The target is a CBS domain-containing protein, and the binder is a nanobody. The site spans an extended loop, a neighbouring helix, and two strands with an adjoining turn.

Target sequence: MLVRNVMNKRVITCSKDLSLREASKVMVEMNIGSLLVVENEKPIGIITSTDILKAISNNLDLDKVKVEQIMSTPVITIDPSEDLEKAVEIMVKNNIKRLAVVEGEKIVGIITASDIIAIEPKLINQLAQLMTLKLPGYSGG

Starting nanobody: QVQLQESGGGLVQPGGSLRLSCAASGTLYEYGIMGWYRQAPGKERELVASILLDILTHYAESVEGRFTISRDNVKNTLYLQMNSLKPEDTAMYYCRDDYTDSWGQGTQVTVSS

In silico complex, binder last:
């Protein structure tokens, strides 16, 4: 199974100077959990809904704080021709849940650990620490 | 890369209207944000309006209800319809493509009696 067969091809992007309030509106309106931050056609960061929730919990001003101040860097990429096992290897090695998919210098997709598990559940053990899974039942014995 | 060229600026009386155009050469990224910015003398450049996928728009509070951003993907052109113009709208107006971080050269809008 190749990355291109699993990746989301509709990669919504934003600039680094977008406010957190505007970023949250984009995420809600497009029903997505992350934005790829791009500068001069290059991925420079990823901002997630969790990042925005952390900003809220720290009482940051969503109208003044810009994406670049809280986004995750660097953006780690993968070629769409790689297989899912390679994507998992990269995610685990770098302790990340998402990869930008780049072919040449062109952004063509984004792939997440959740996307991979939905298609190839056998990879769940390799991804477990990233997903922060809690397995009920064993403490009840 | 993408080259952006604004047009449609000029001198107009208060209460008048103008329509700005931004023609793009080259391919625009479909899922990126484009916007209009303005800079008055002695002030920082500020966002006026932005658009994503022809459906998600955002407007500065100072222009809400008076300005309309739109995009024609066939003509590869971004528009700003400016109605009920006020002297405080006087500025150089710039088109921006966020994906490429490209800016146009700007078009001057002057609102005076």
């Amino acid at each position: 199974m190749l990355v291109r067969n699993v990746m989301n091809k509709r990669v919504i992007t934003c600039s680094k100077d977008l406010s957190l309030r505007e970023a949250s509106k984009v995420m809600v309106e497009m029903n997505i959990g992350s934005l790829l931050v791009v500068e001069n056609e290059k991925p420079i960061g990823i901002i997630t809904s969790t990042d925005i929730l952390k900003a809220i919990s720290n009482n940051l001003d969503l109208d003044k704080v810009k994406v670049e101040q809280i986004m995750s860097t660097p953006v780690i990429t993968i070629d769409p021709s790689e297989d899912l096992e390679k994507a998992v290897e990269i995610m685990v090695k770098n302790n990340i849940k998402r990869l930008a998919v780049v072919e040449g210098e062109k952004i063509v997709g984004i792939i997440t650990a959740s996307d991979i598990i939905a298609i190839e559940p056998k990879l769940i053990n390799q991804l477990a620490q990233l997903m922060t899974l809690k397995l009920p039942g064993y403490s009840g014995g | 890369q993408v080259q952006l060229q604004e047009s449609g600026g000029g001198l107009v009386q208060p209460g008048g209207s103008l329509r700005l155009s931004c023609a793009a050469s080259g391919t625009l990224y479909e899922y990126g944000i484009m916007g209009w910015y303005r800079q008055a003398p002695g002030k920082e450049r500020e966002l006026v309006a932005s658009i994503l996928l022809d459906i998600l728009t955002h407007y500065a509070e100072s222009v809400e209800g008076r300005f309309t951003i739109s995009r024609d993907n066939v003509k590869n052109t971004l528009y700003l319809q400016m109605n009920s113009l006020k002297p405080e709208d006087t500025a150089m107006y710039y088109c921006r493509d966020d994906y490429t971080d490209s800016w146009g050269q700007g078009t001057q809008v002057t609102v005076s009696s």

Numbering runs sequentially along each chain, without an antibody scheme. All structures and effects on binding here are computed predictions, not measurements.

At the start, CDR1 lies along the target's Arg10–Thr13 loop, CDR2 faces its Glu22–Met30 helix, and CDR3 reaches its Ser15, Asp17, Val38–Glu41 and Ile107. Every mutation is in the nanobody and is made on the template, the best design so far.

## Position 58

The predicted outcome of His58Thr is improved engagement of the target. In CDR2, histidine and threonine both hydrogen-bond to and pack against target Glu22, so the contacts do not explain the gain. This variant becomes the template.

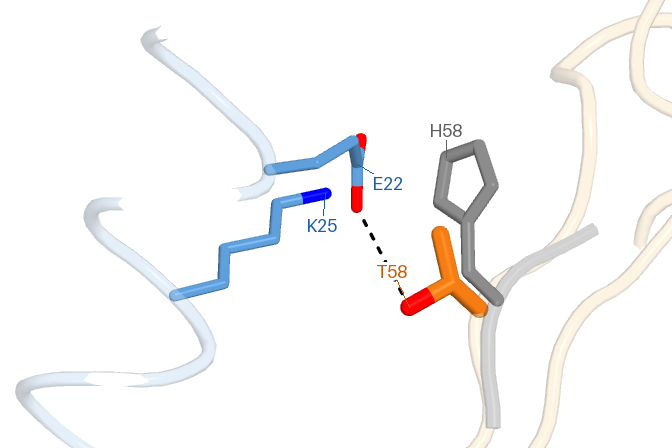
His58Thr near target Glu22 and Lys25, with the old side chain gray, the new one orange and target residues blue. In every panel, a dashed line is a polar contact in that particular model; the description keeps to bonds found in a majority of the models.

## Position 29

With Tyr29Gly, the binder is predicted to grip the target far worse. This CDR1 tyrosine packs on target Thr13 and hydrogen-bonds to the backbone of target Val11. Glycine has no side chain for either job and may loosen the loop, and the variant cannot be docked reliably. Tyr29 stays.

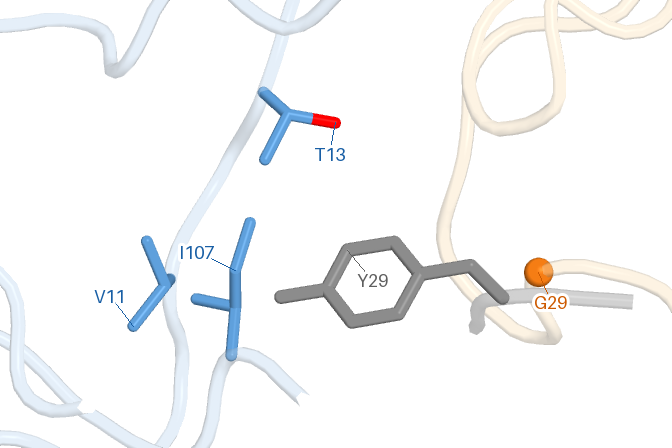
Tyr29Gly, overlaid on the template's pose, with target Val11, Thr13 and Ile107.

## Positions 96, 98 and 99

A binder carrying Arg96Leu, Asp98Ser and Tyr99Lys falls far short of the template in predicted binding. In the template's CDR3, Arg96 forms a salt bridge with target Asp17, and Asp98 hydrogen-bonds to target Ser15. Tyr99 packs on target Thr13, Val38, Glu41 and Ile107 and pairs its backbone with that of Glu41. The variant has no dependable placement, and the blame cannot be divided. All three mutations are dropped.

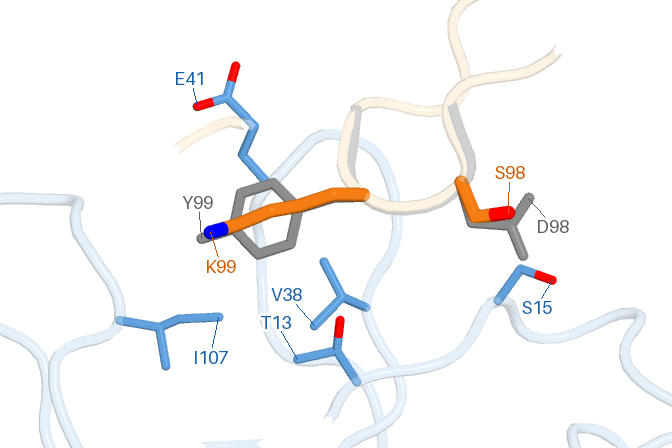
Tyr99Lys and Asp98Ser, overlaid on the template's pose, with target Thr13, Ser15, Val38, Glu41 and Ile107.

## Position 96

According to the model, Arg96Thr likely diminishes binding greatly. Threonine is short and neutral, so it cannot reproduce the salt bridge to target Asp17, although arginine may also help shape CDR3. The binding mode becomes uncertain, and Arg96 is kept.

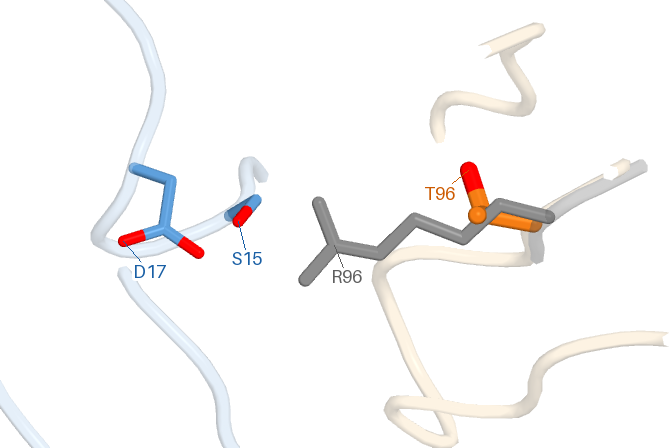
Arg96Thr near target Ser15 and Asp17.

## Position 99

With Tyr99Trp, the binder is expected to bind far less avidly, and no convincing complex emerges. Tryptophan is still aromatic, but its larger ring system may not fit where tyrosine lies against target Thr13, Val38, Glu41 and Ile107. The template is unchanged.

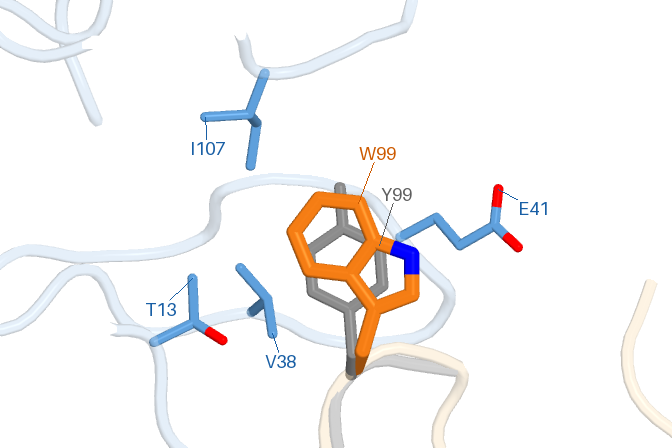
Tyr99Trp among target Thr13, Val38, Glu41 and Ile107.

## Position 101

In the Asp101Ser variant, the modelled association is stronger than in the template. The CDR3 aspartate sits close to target Glu39, an unfavourable pairing of negative charges. Serine removes that charge, packs on target Asn40 and hydrogen-bonds to its backbone, which plausibly explains the gain.

Elsewhere, Ile33 stops packing on target Cys14, Thr58 eases away from target Glu22, and Arg96 loses its salt bridge to target Asp17. That bridge is therefore dispensable here, and may not be the whole reason Arg96 matters. This variant becomes the template.

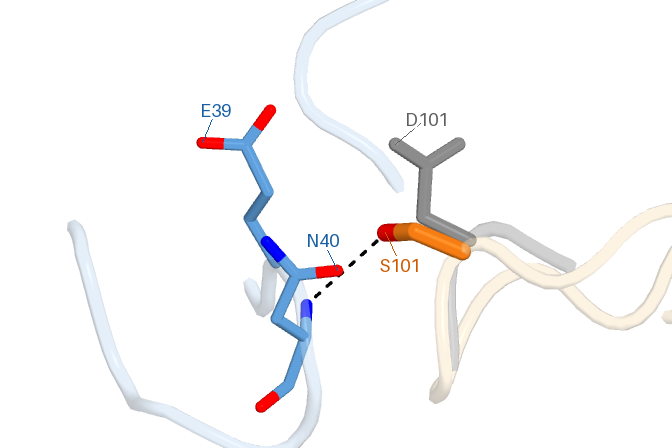
Asp101Ser beside target Glu39 and Asn40.

## Position 31

The computed outcome of Tyr31Trp is a loss of engagement. This CDR1 tyrosine packs along target Arg10, Val11 and Ile12, while its backbone hydrogen-bonds to that of target Thr13. Tryptophan keeps all of this except the Val11 packing, suggesting that the bigger ring follows the loop less closely. Tyr31 stays.

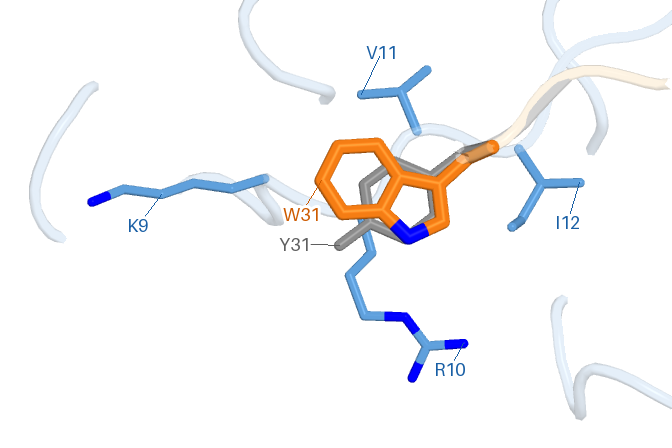
Tyr31Trp along target Lys9, Arg10, Val11 and Ile12.

## Positions 55, 58 and 100

With Ile55Gly, Thr58His and Thr100Ser, the predicted grip is about the same. Glycine gives up the packing of Ile55 on target Glu29 and Met30. His58 only grazes target Glu22 and Lys25, much as threonine grazes Glu22, and Ser100 packs on target Glu41 as threonine does. Unless the effects cancel, these side chains have some latitude. None is carried forward.

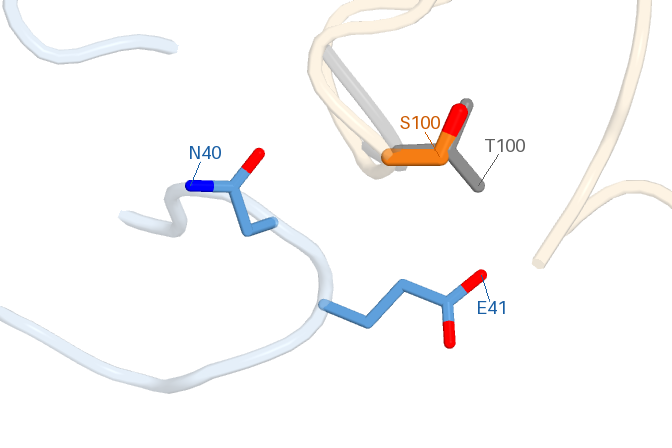
Thr100Ser beside target Asn40 and Glu41.

## Position 53

A binder carrying Leu53Gly roughly matches the template in predicted binding. CDR2 loses the leucine's packing on target Met30, while Ile33 regains target Cys14 and Thr58 hydrogen-bonds to target Lys25. Either the leucine contributes little or these adjustments compensate. The template stands.

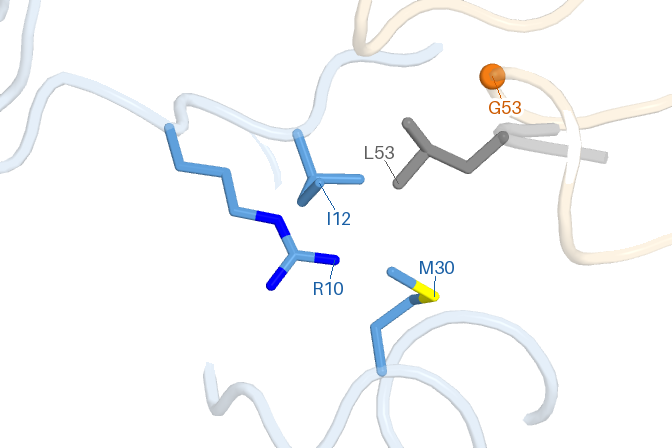
Leu53Gly near target Arg10, Ile12 and Met30.

## Positions 31, 53 and 101

The model suggests that Tyr31Leu, Leu53Lys and Ser101Gln together diminish binding sharply. They remove the ring lying along target Arg10–Ile12, put a charge where leucine meets target Met30, and lengthen the small residue against target Asn40. Any of these could be why the binder finds no clear position, and none is retained.

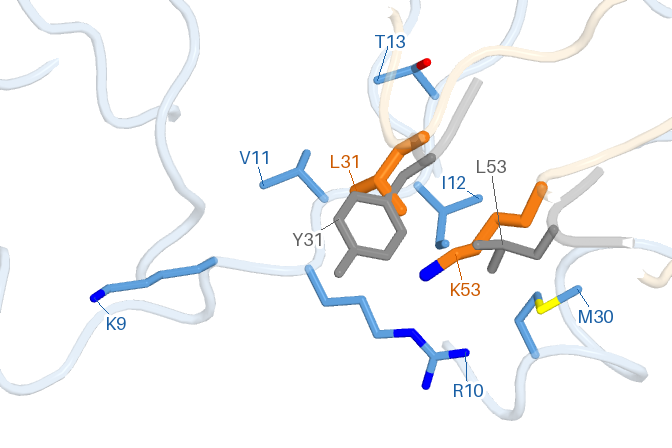
Tyr31Leu and Leu53Lys, overlaid on the template's pose, with target Lys9–Thr13 and Met30.

## Position 99 again

With Tyr99Met, the binder is predicted to bind much less avidly, and its placement is unreliable. Methionine is hydrophobic, but flexible and without a flat face to lay against target Thr13, Val38, Glu41 and Ile107. Taken with the tryptophan result, this suggests that the patch needs tyrosine's particular shape. Tyr99 stays.

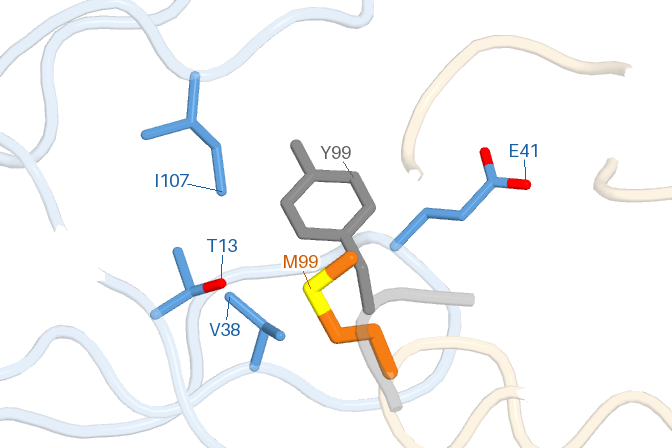
Tyr99Met among target Thr13, Val38, Glu41 and Ile107.

## Positions 53, 98 and 99

In the variant with Leu53Phe, Asp98His and Tyr99Phe, the computed association is far weaker, with no trustworthy pose. Rings replace the residues packing on target Met30 and Ser15, and position 99 loses its hydroxyl. Since these changes come together, we cannot conclude that the hydroxyl is essential. The set is discarded.

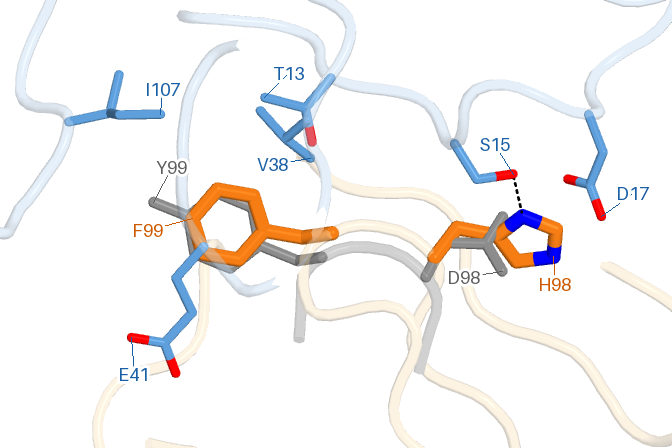
Tyr99Phe and Asp98His with target Thr13, Ser15, Asp17, Val38, Glu41 and Ile107.

## Positions 32, 58 and 100

The predicted outcome of Gly32Ser, Thr58His and Thr100Ser is essentially no change. In CDR1, Ser32 brushes target Thr13 as glycine does, and Ser100 keeps the packing on target Glu41. His58 hydrogen-bonds to target Glu22 without apparent benefit, so threonine's earlier advantage may depend on context. The template remains.

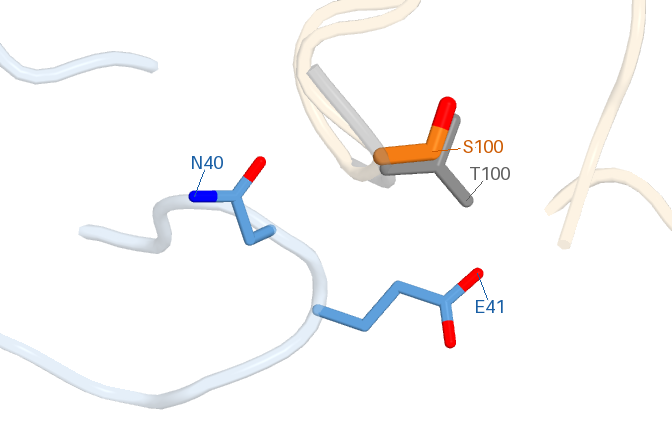
Thr100Ser next to target Asn40 and Glu41.

## Position 31 again

With Tyr31Pro, the modelled grip is far worse, and the complex is poorly defined. Proline removes the ring that covers target Arg10–Ile12. It also lacks an amide hydrogen and constrains the main chain, which could disrupt the backbone pairing with target Thr13 that tryptophan preserves. The mutation is dropped.

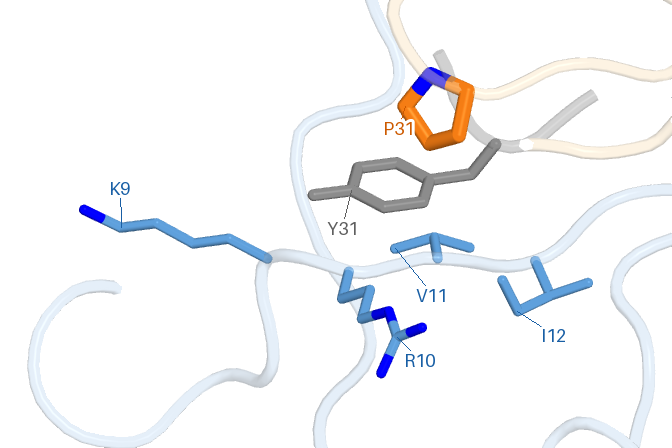
Tyr31Pro, overlaid on the template's pose, along target Lys9–Ile12.

## Position 33

A binder carrying Ile33Met is about level with the template in predicted binding. The CDR1 isoleucine packs on target Leu18, whereas methionine lightly touches target Thr13, Leu18 and Val26. Its wider reach may make up for looser packing, but Ile33 is kept.

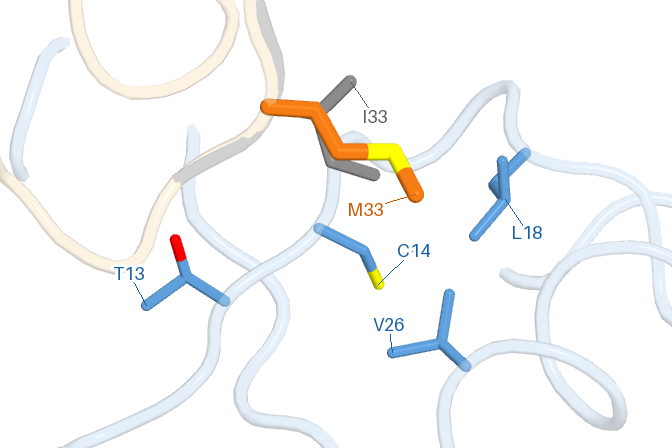
Ile33Met near target Thr13, Cys14, Leu18 and Val26.

## Positions 29, 32 and 52

By the model's account, Tyr29Met, Gly32Gln and Leu52Val likely weaken binding severely. Methionine cannot supply tyrosine's hydrogen bond to the target Val11 backbone, and glutamine adds bulk near target Thr13. Valine shortens the CDR2 leucine that packs on target Ile12, Val26 and Met30. No credible arrangement emerges to separate these explanations, and the template stands.

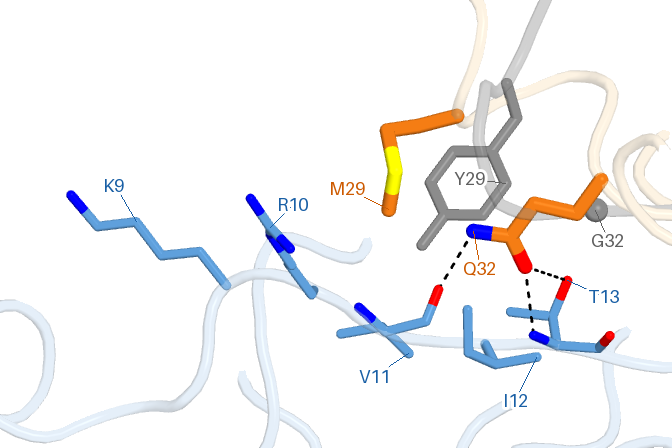
Tyr29Met and Gly32Gln along target Lys9–Thr13.

## Position 33 again

With Ile33Val, the binder is expected to bind less avidly. Valine, one carbon smaller, loses target Leu18 and only skims target Thr13. Isoleucine and methionine both reach Leu18, so sufficient length seems to be what this position needs. Ile33 stays.

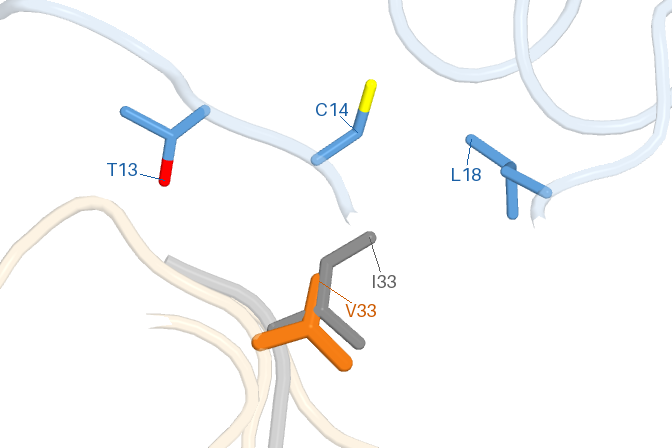
Ile33Val near target Thr13, Cys14 and Leu18.

## Positions 53, 56 and 100

In the variant with Leu53Ile, Leu56Tyr and Thr100Ser, the predicted association is stronger than in the template. In CDR2, Tyr56 keeps the leucine's packing on target Val26 and Glu29, extends it to target Lys25 and hydrogen-bonds to target Glu22. A ring tipped with a hydroxyl suits a helix face that mixes nonpolar surface with charged groups.

Ile53 trades packing on target Met30 for glancing contact with target Arg10, Ile12 and Met30, while Ser100 still packs on target Glu41. Tyr56 is a tempting explanation, but no variant isolates it. All three mutations are carried forward.

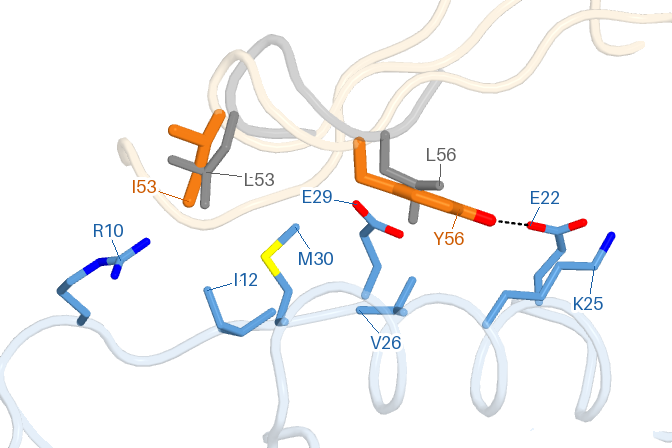
Leu56Tyr and Leu53Ile with target Arg10, Ile12, Glu22, Lys25, Val26, Glu29 and Met30.

## What the target wants

The best design carries Leu53Ile, Leu56Tyr, His58Thr, Thr100Ser and Asp101Ser. Its predicted binding is far better than the starting nanobody's, and its interface is modelled with confidence.

Final nanobody: QVQLQESGGGLVQPGGSLRLSCAASGTLYEYGIMGWYRQAPGKERELVASILIDIYTTYAESVEGRFTISRDNVKNTLYLQMNSLKPEDTAMYYCRDDYSSSWGQGTQVTVSS

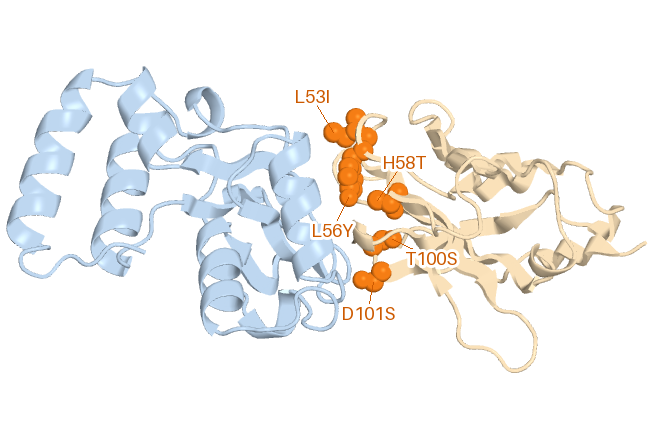
The final complex, with the target pale blue, the binder pale orange and side chains that differ from the start as orange spheres.

The predictions favour tyrosines at binder positions 29 and 31 along the target's Arg10–Thr13 loop, and at 99 against its Thr13, Val38, Glu41 and Ile107. Backbone pairing at 31 and 99 accompanies that packing. Position 33 wants a hydrophobic side chain long enough to reach target Leu18, and 101 a small, neutral hydrogen-bonding residue beside target Asn40.

The best design also has Leu52 on target Ile12 and Met30, Tyr56 along the target helix and Asp98 on target Ser15, though none is tested alone. Arg96 is worth keeping even without its salt bridge. Positions 53, 55, 58 and 100 appear more forgiving.

The predictions argue against replacing the tyrosines at 29, 31 and 99 (even with tryptophan at 31 or 99), shortening Ile33, or placing a negative charge next to target Glu39.